Shaping a small binder for the tail terminator protein

The starting design was a helical minibinder of 87 residues that laid its long first helix across the target, the tail terminator protein.

Target sequence: MIRVSPFVKAMERACRERTRYAVYLGEVTVPRPDLPYILVKLPAVNMGNGEALDGQLRELSYLQPLTVVAATADRLLTVLDDTRAALEGYELQVGRQYVEPLKLSYSSGMFRDDQVELPEKGHPFYAVDMWQIRAVSRIN

Starting binder: SSDEELAREYAEQNDEFLNQMFQMFEQYLEANPGEDLKQLLERFLNQFLPESKMKEMRKMYREYGGDMNREQLKEFIREFIERMKRQ

That helix ran from the target's Ala73 and Leu77 along the stretch from Tyr106 to Arg112. The binder's second helix met the target's Lys41 to Ala44, and its third reached Asp113 and Gln115. Every structure and outcome described here came from computational prediction, with no binding measured. Each round altered the template, meaning the best design so far.

Round 1 combined Phe17→Met with Glu56→Gln, and the modelled interface deteriorated sharply. The binder's Phe17 had rested against the target's Tyr106, Ser108 and Phe111, while Glu56 had hydrogen-bonded to the target's Gln115. The variant could not be placed reliably, so its contacts were unknown. Flexible methionine may have been a poor substitute for a flat ring, but either change could have been responsible.

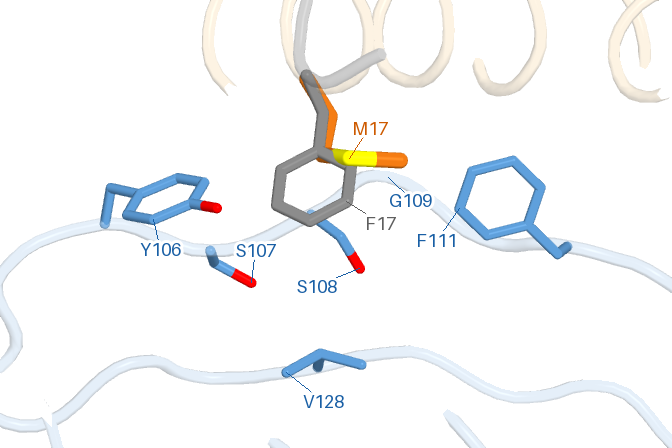
Phe17→Met near the target's Tyr106, Ser108 and Phe111, with the old side chain gray, the new one orange and target residues blue. Only one of the repeated predictions is pictured each time, with dashes for its possible hydrogen bonds; the text follows the consensus of the predictions, so the two can differ.

With Ala7→Val and Gln47→Thr in round 2, predicted binding was essentially unchanged. Valine, in the first helix, pressed on the target's Met110 and Phe125, which alanine had only grazed. Threonine, in the second, kept glutamine's hydrogen bond to the target's Ala44 backbone and added one to Leu42, but gave up packing on Pro43. Gains and losses may have cancelled, and the starting design remained the template.

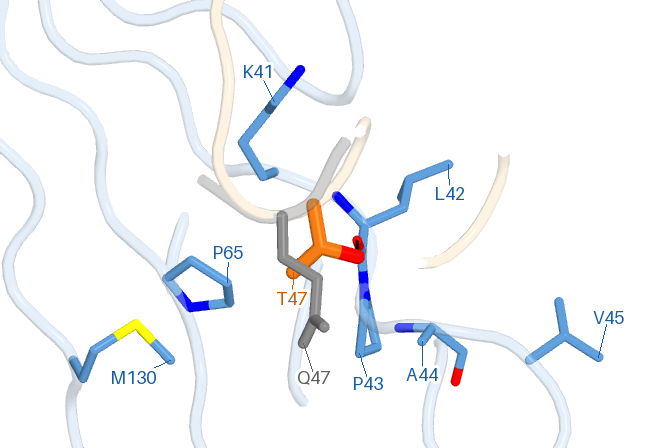
Gln47→Thr beside the target's Leu42, Pro43, Ala44 and Pro65.

Round 3 paired Tyr10→Gln with Gln20→Leu and left the modelled interface about as good as before. Glutamine lost tyrosine's contact with the target's Leu77 but hydrogen-bonded to the Met110 backbone. Further along the helix, leucine settled against the target's Tyr106, perhaps compensating. Neither change was kept.

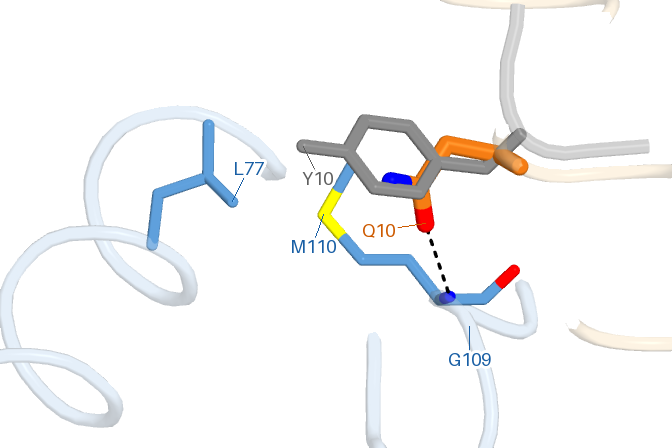
Tyr10→Gln with the target's Leu77, Gly109 and Met110.

Ala7→Leu, alone in round 4, was expected to enhance affinity greatly. Leucine reached the target's Arg112 and Phe125, probably filling space that alanine had left empty between an aromatic ring and arginine's hydrocarbon stem. Valine, being shorter, had not reached Arg112. This design became the template.

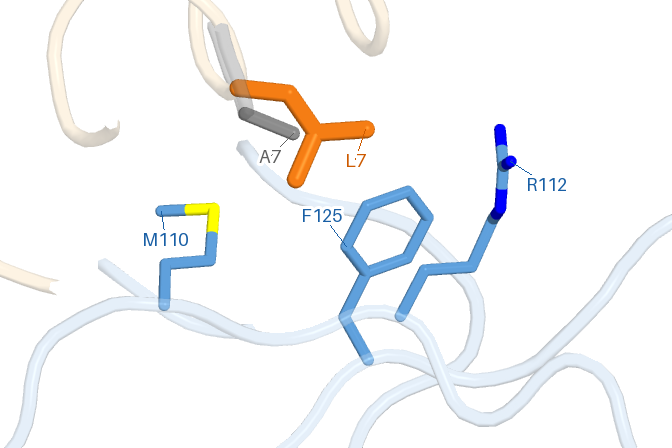
Ala7→Leu among the target's Met110, Arg112 and Phe125.

Round 5 introduced Asp3→Arg and Leu18→Gln, and predicted binding was much reduced. Aspartate had hydrogen-bonded to the target's Ala73 backbone and touched Thr72 and Phe125, while leucine had lain against the target's Phe111. Neither replacement held a lasting contact, and the binder's Leu6 also came away. Charge reversal and the loss of a hydrophobic side chain were both plausible causes.

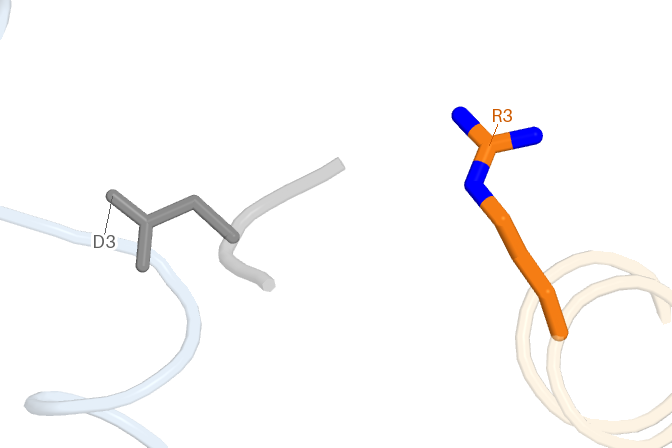
Asp3→Arg, with the old binder overlaid on the new pose and no target residue near enough to draw.

The round 6 design, carrying Asn14→Phe and Gln20→Met, was predicted to bind more weakly. Phenylalanine still touched the target's Phe111, but its ring could not reproduce asparagine's hydrogen bond to the Met110 backbone. Methionine gained the target's Leu63 and Tyr106. The result suggested that exposed backbone needed a polar partner, although the two changes were not separated.

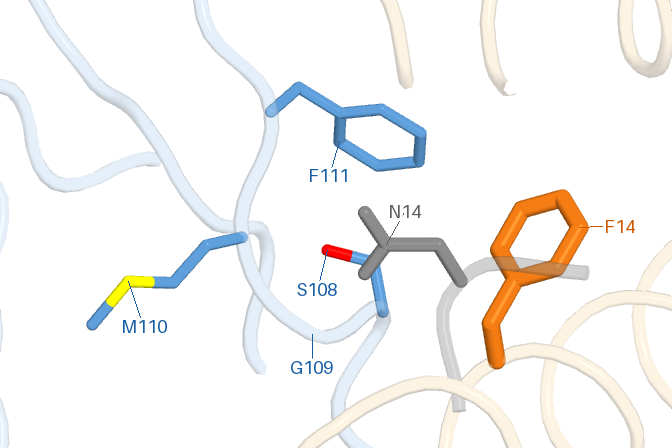
Asn14→Phe next to the target's Gly109, Met110 and Phe111.

Phe17→Ile and Ala31→Tyr followed in round 7, and the modelled interface deteriorated greatly. Isoleucine lay against the target's Ser107 and Ser108 but lost the packing on Tyr106 and Phe111. Tyrosine made new contacts with the target's Asn46 and Gly48. As in round 1, a large decline accompanied removal of the ring at position 17, again with a second change present.

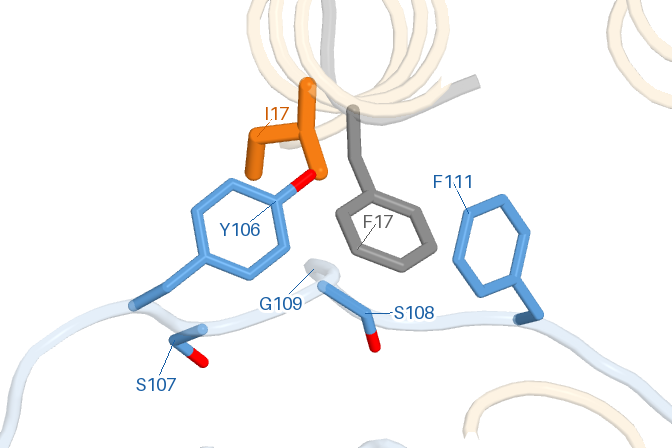
Phe17→Ile facing the target's Tyr106, Ser107, Ser108 and Phe111.

In round 8, Ser1→Pro and Asn46→Pro together improved predicted binding. The binder's first residue made no regular contact in either form. Proline at position 46, in the second helix, lost asparagine's side-chain hydrogen bond to the target's Lys41 but preserved the backbone one. Elsewhere, the binder's Leu7 gained the target's Met110 and Phe111. Proline's rigidity may have helped position the binder, though neither change could be credited alone. Both entered the template.

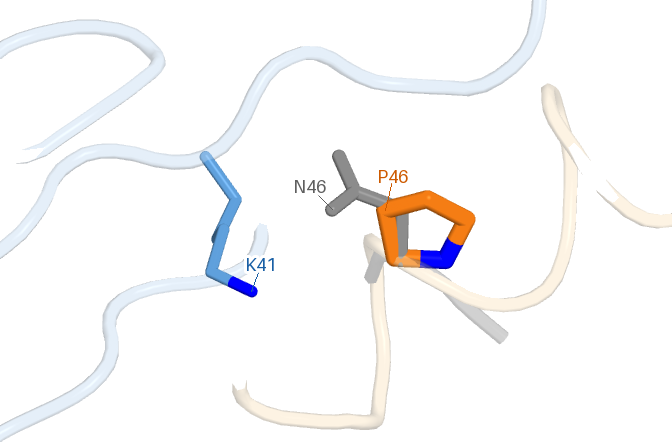
Asn46→Pro in the binder, beside the target's Lys41.

Round 9 made the single change Asn32→Pro, which was expected to reduce affinity. This loop asparagine had hydrogen-bonded to the target's Asn46. Proline has no side-chain donor or acceptor and lost touch with the target, which probably removed a useful tether at the edge of the site.

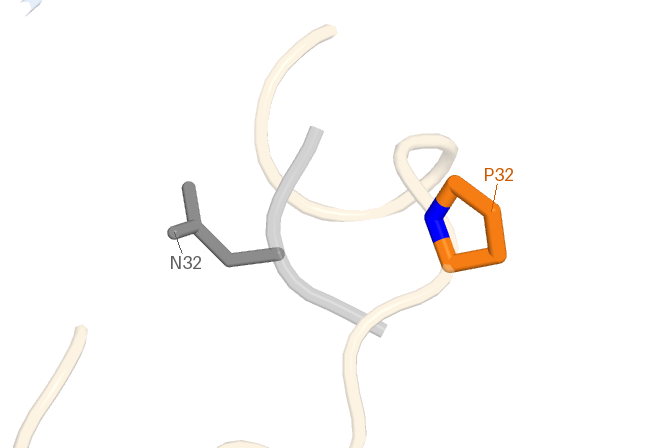
Asn32→Pro, with the old binder overlaid on the new pose and no target residue within drawing range.

After Leu49→Asn in round 10, the binder was predicted to bind more weakly. The backbone hydrogen bond from this loop position to the target's Lys41 survived, so the local contacts did not explain the decline. More distant bonds to the target's Asn46 and Gln115 disappeared, suggesting that leucine had supported the binder's shape.

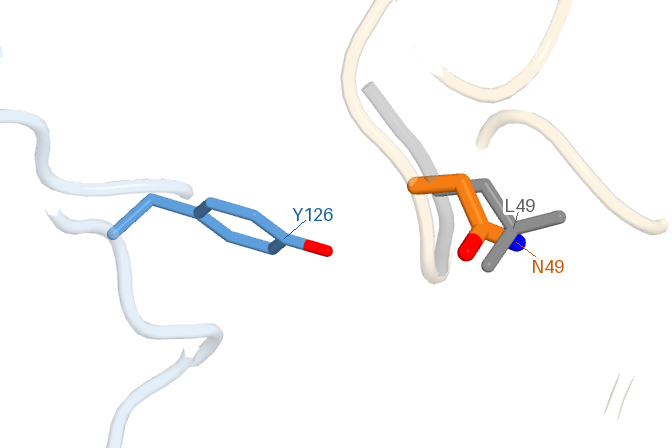
Leu49→Asn near the target's Tyr126.

Met24→Phe in round 11 left predicted binding at about the same level. The ring kept methionine's contact with the target's Leu63 and added Met47, while the binder's Asp3 lost packing on the target's Ala73. Extra hydrophobic bulk here brought no evident benefit, and the template stayed as it was.

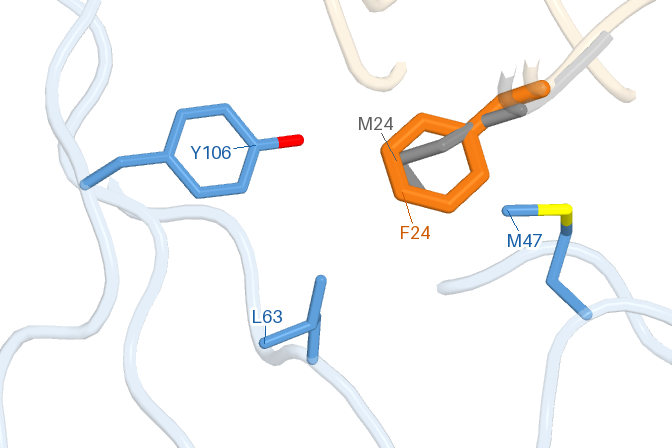
Met24→Phe with the target's Met47, Leu63 and Tyr106.

Round 12 tested Gln47→Phe, and predicted binding was strongly reduced. Phenylalanine reached the target's Met47 and Met130 but lost both the packing and the backbone hydrogen bond at Ala44. The binder's Tyr28 left that target residue too. Since glutamine and threonine had both supplied the bond, a bulky nonpolar ring seemed ill suited to this loop.

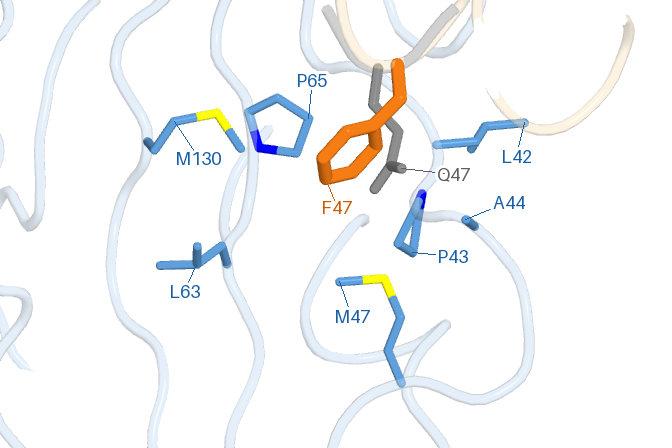
Gln47→Phe among the target's Pro43, Ala44, Met47, Pro65 and Met130.

Gln47→Glu with Met84→Phe, in round 13, was expected to reduce affinity substantially. Glutamate retained a hydrogen bond to the target's Ala44 backbone, yet both it and the binder's Tyr28 stopped packing there. Phenylalanine, in the fourth helix, met the target's Phe111. The bond alone was evidently insufficient. Placing a charge beside the target's Pro43 and Pro65 may have been costly, as may the new ring.

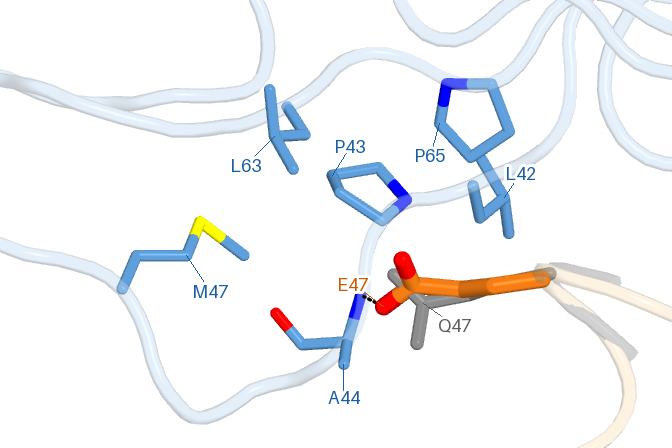
Gln47→Glu near the target's Pro43, Ala44 and Pro65.

Round 14 brought Glu4→Leu and Leu6→Glu, and the modelled interface deteriorated severely. The first change removed a salt bridge to the target's Arg112, and the second replaced hydrophobic packing on its Ala73 and Leu77 with a charge. Neither new residue engaged the target, and neighboring contacts loosened. Each position had apparently lost the chemistry that matched its partner.

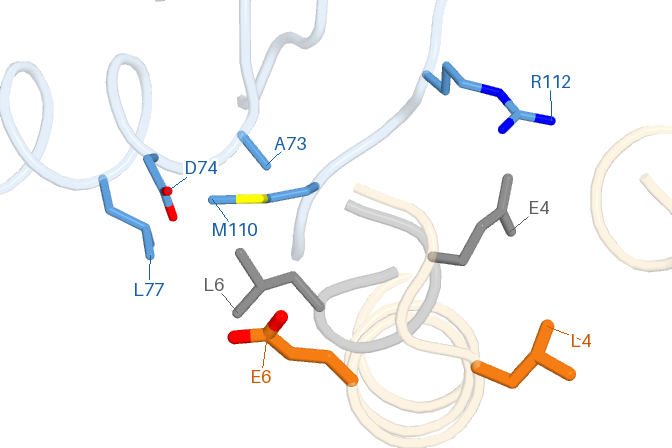
Glu4→Leu and Leu6→Glu with the target's Ala73, Leu77 and Arg112.

With Leu18→Val and Lys53→Ala in round 15, predicted binding was reduced. Valine no longer reached the target's Phe111, and the binder's Phe17 lost that ring as well. Lysine, in the third helix, had only brushed the target's Tyr126. Together with round 5, this pointed to a need for leucine's hydrophobic reach, without isolating it.

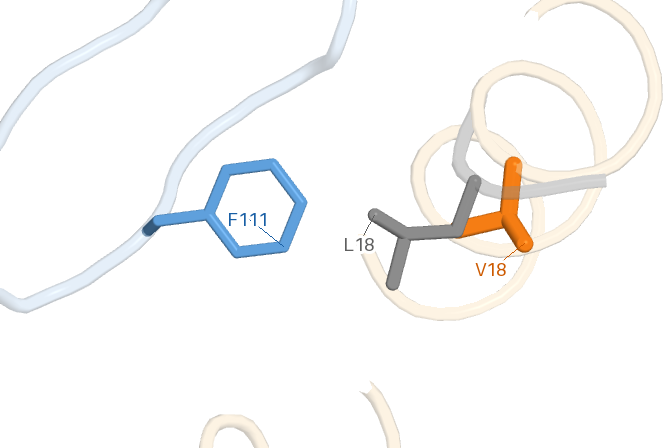
Leu18→Val opposite the target's Phe111.

The round 16 variant, Leu6→Ala with Tyr10→His, was predicted to bind more weakly. Alanine touched the target's Met110 in place of Ala73 and Leu77. Histidine hydrogen-bonded to the Met110 backbone but also let go of Leu77. Because losing Tyr10 had been tolerated in round 3, the smaller residue at position 6, or both withdrawals together, seemed the likelier cause.

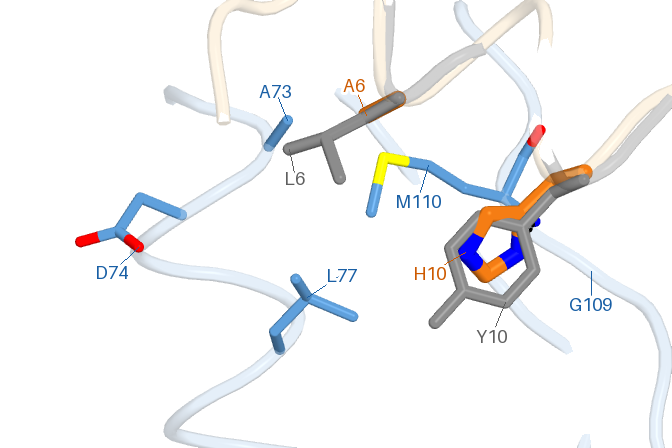
Leu6→Ala and Tyr10→His with the target's Ala73, Leu77 and Met110.

Round 17 joined Asp3→Glu to Met24→Glu, and the modelled interface improved. Glutamate at position 3 preserved aspartate's contacts with the target's Ala73 and Phe125. At position 24, packing on the target's Leu63 gave way to a hydrogen bond with Tyr106, whose hydroxyl suits a carboxylate. That bond was a plausible source of the gain, though the changes were only tested together. Both were kept.

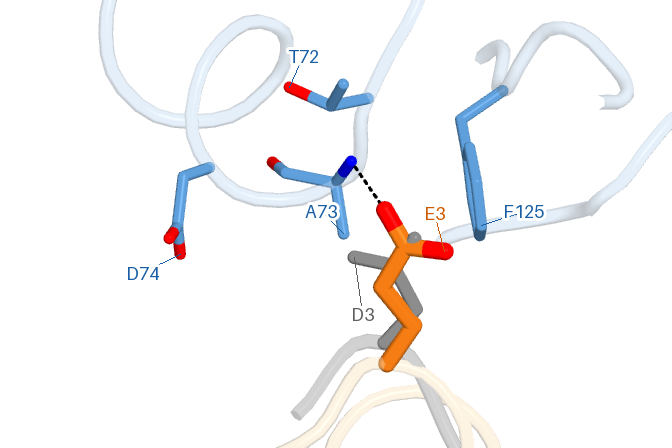
Asp3→Glu beside the target's Thr72, Ala73, Asp74 and Phe125.

This was the best design overall, carrying Ser1→Pro, Asp3→Glu, Ala7→Leu, Met24→Glu and Asn46→Pro. It was predicted to bind far more tightly than the starting design, and its interface was modelled with confidence.

Final binder: PSEEELLREYAEQNDEFLNQMFQEFEQYLEANPGEDLKQLLERFLPQFLPESKMKEMRKMYREYGGDMNREQLKEFIREFIERMKRQ

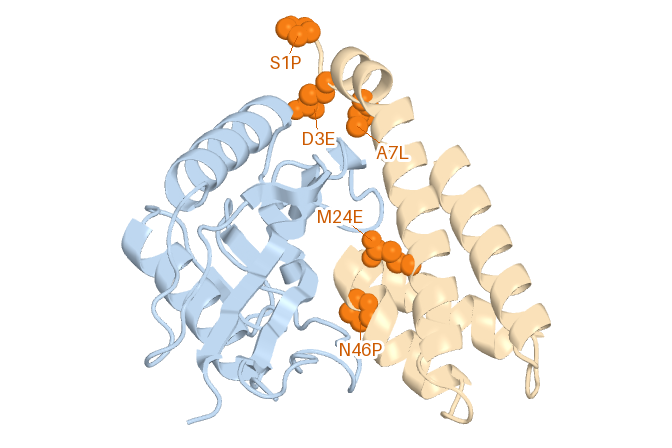
The whole final complex, with the target pale blue, the binder pale orange and side chains that differ from the start as orange spheres.

The predictions favored a first helix with well-fitted hydrophobic side chains, most clearly leucine at binder position 7 against the target's Met110, Phe111, Arg112 and Phe125. Paired changes also supported Leu6 against the target's Leu77, and Phe17 and Leu18 around its Phe111. Among polar residues, they favored acids at binder positions 3, 4 and 24, facing the target's Ala73 backbone, Arg112 and Tyr106 respectively, and asparagine at 14 for the target's backbone.

Beyond that helix, the predictions favored Asn32 as a tether, a neutral hydrogen-bonding residue at binder position 47 and leucine at 49, with proline accommodated at 46. They argued against shrinking the leucines or making them polar, removing the ring at 17, and trading hydrogen bonds to the target's backbone for aromatic bulk.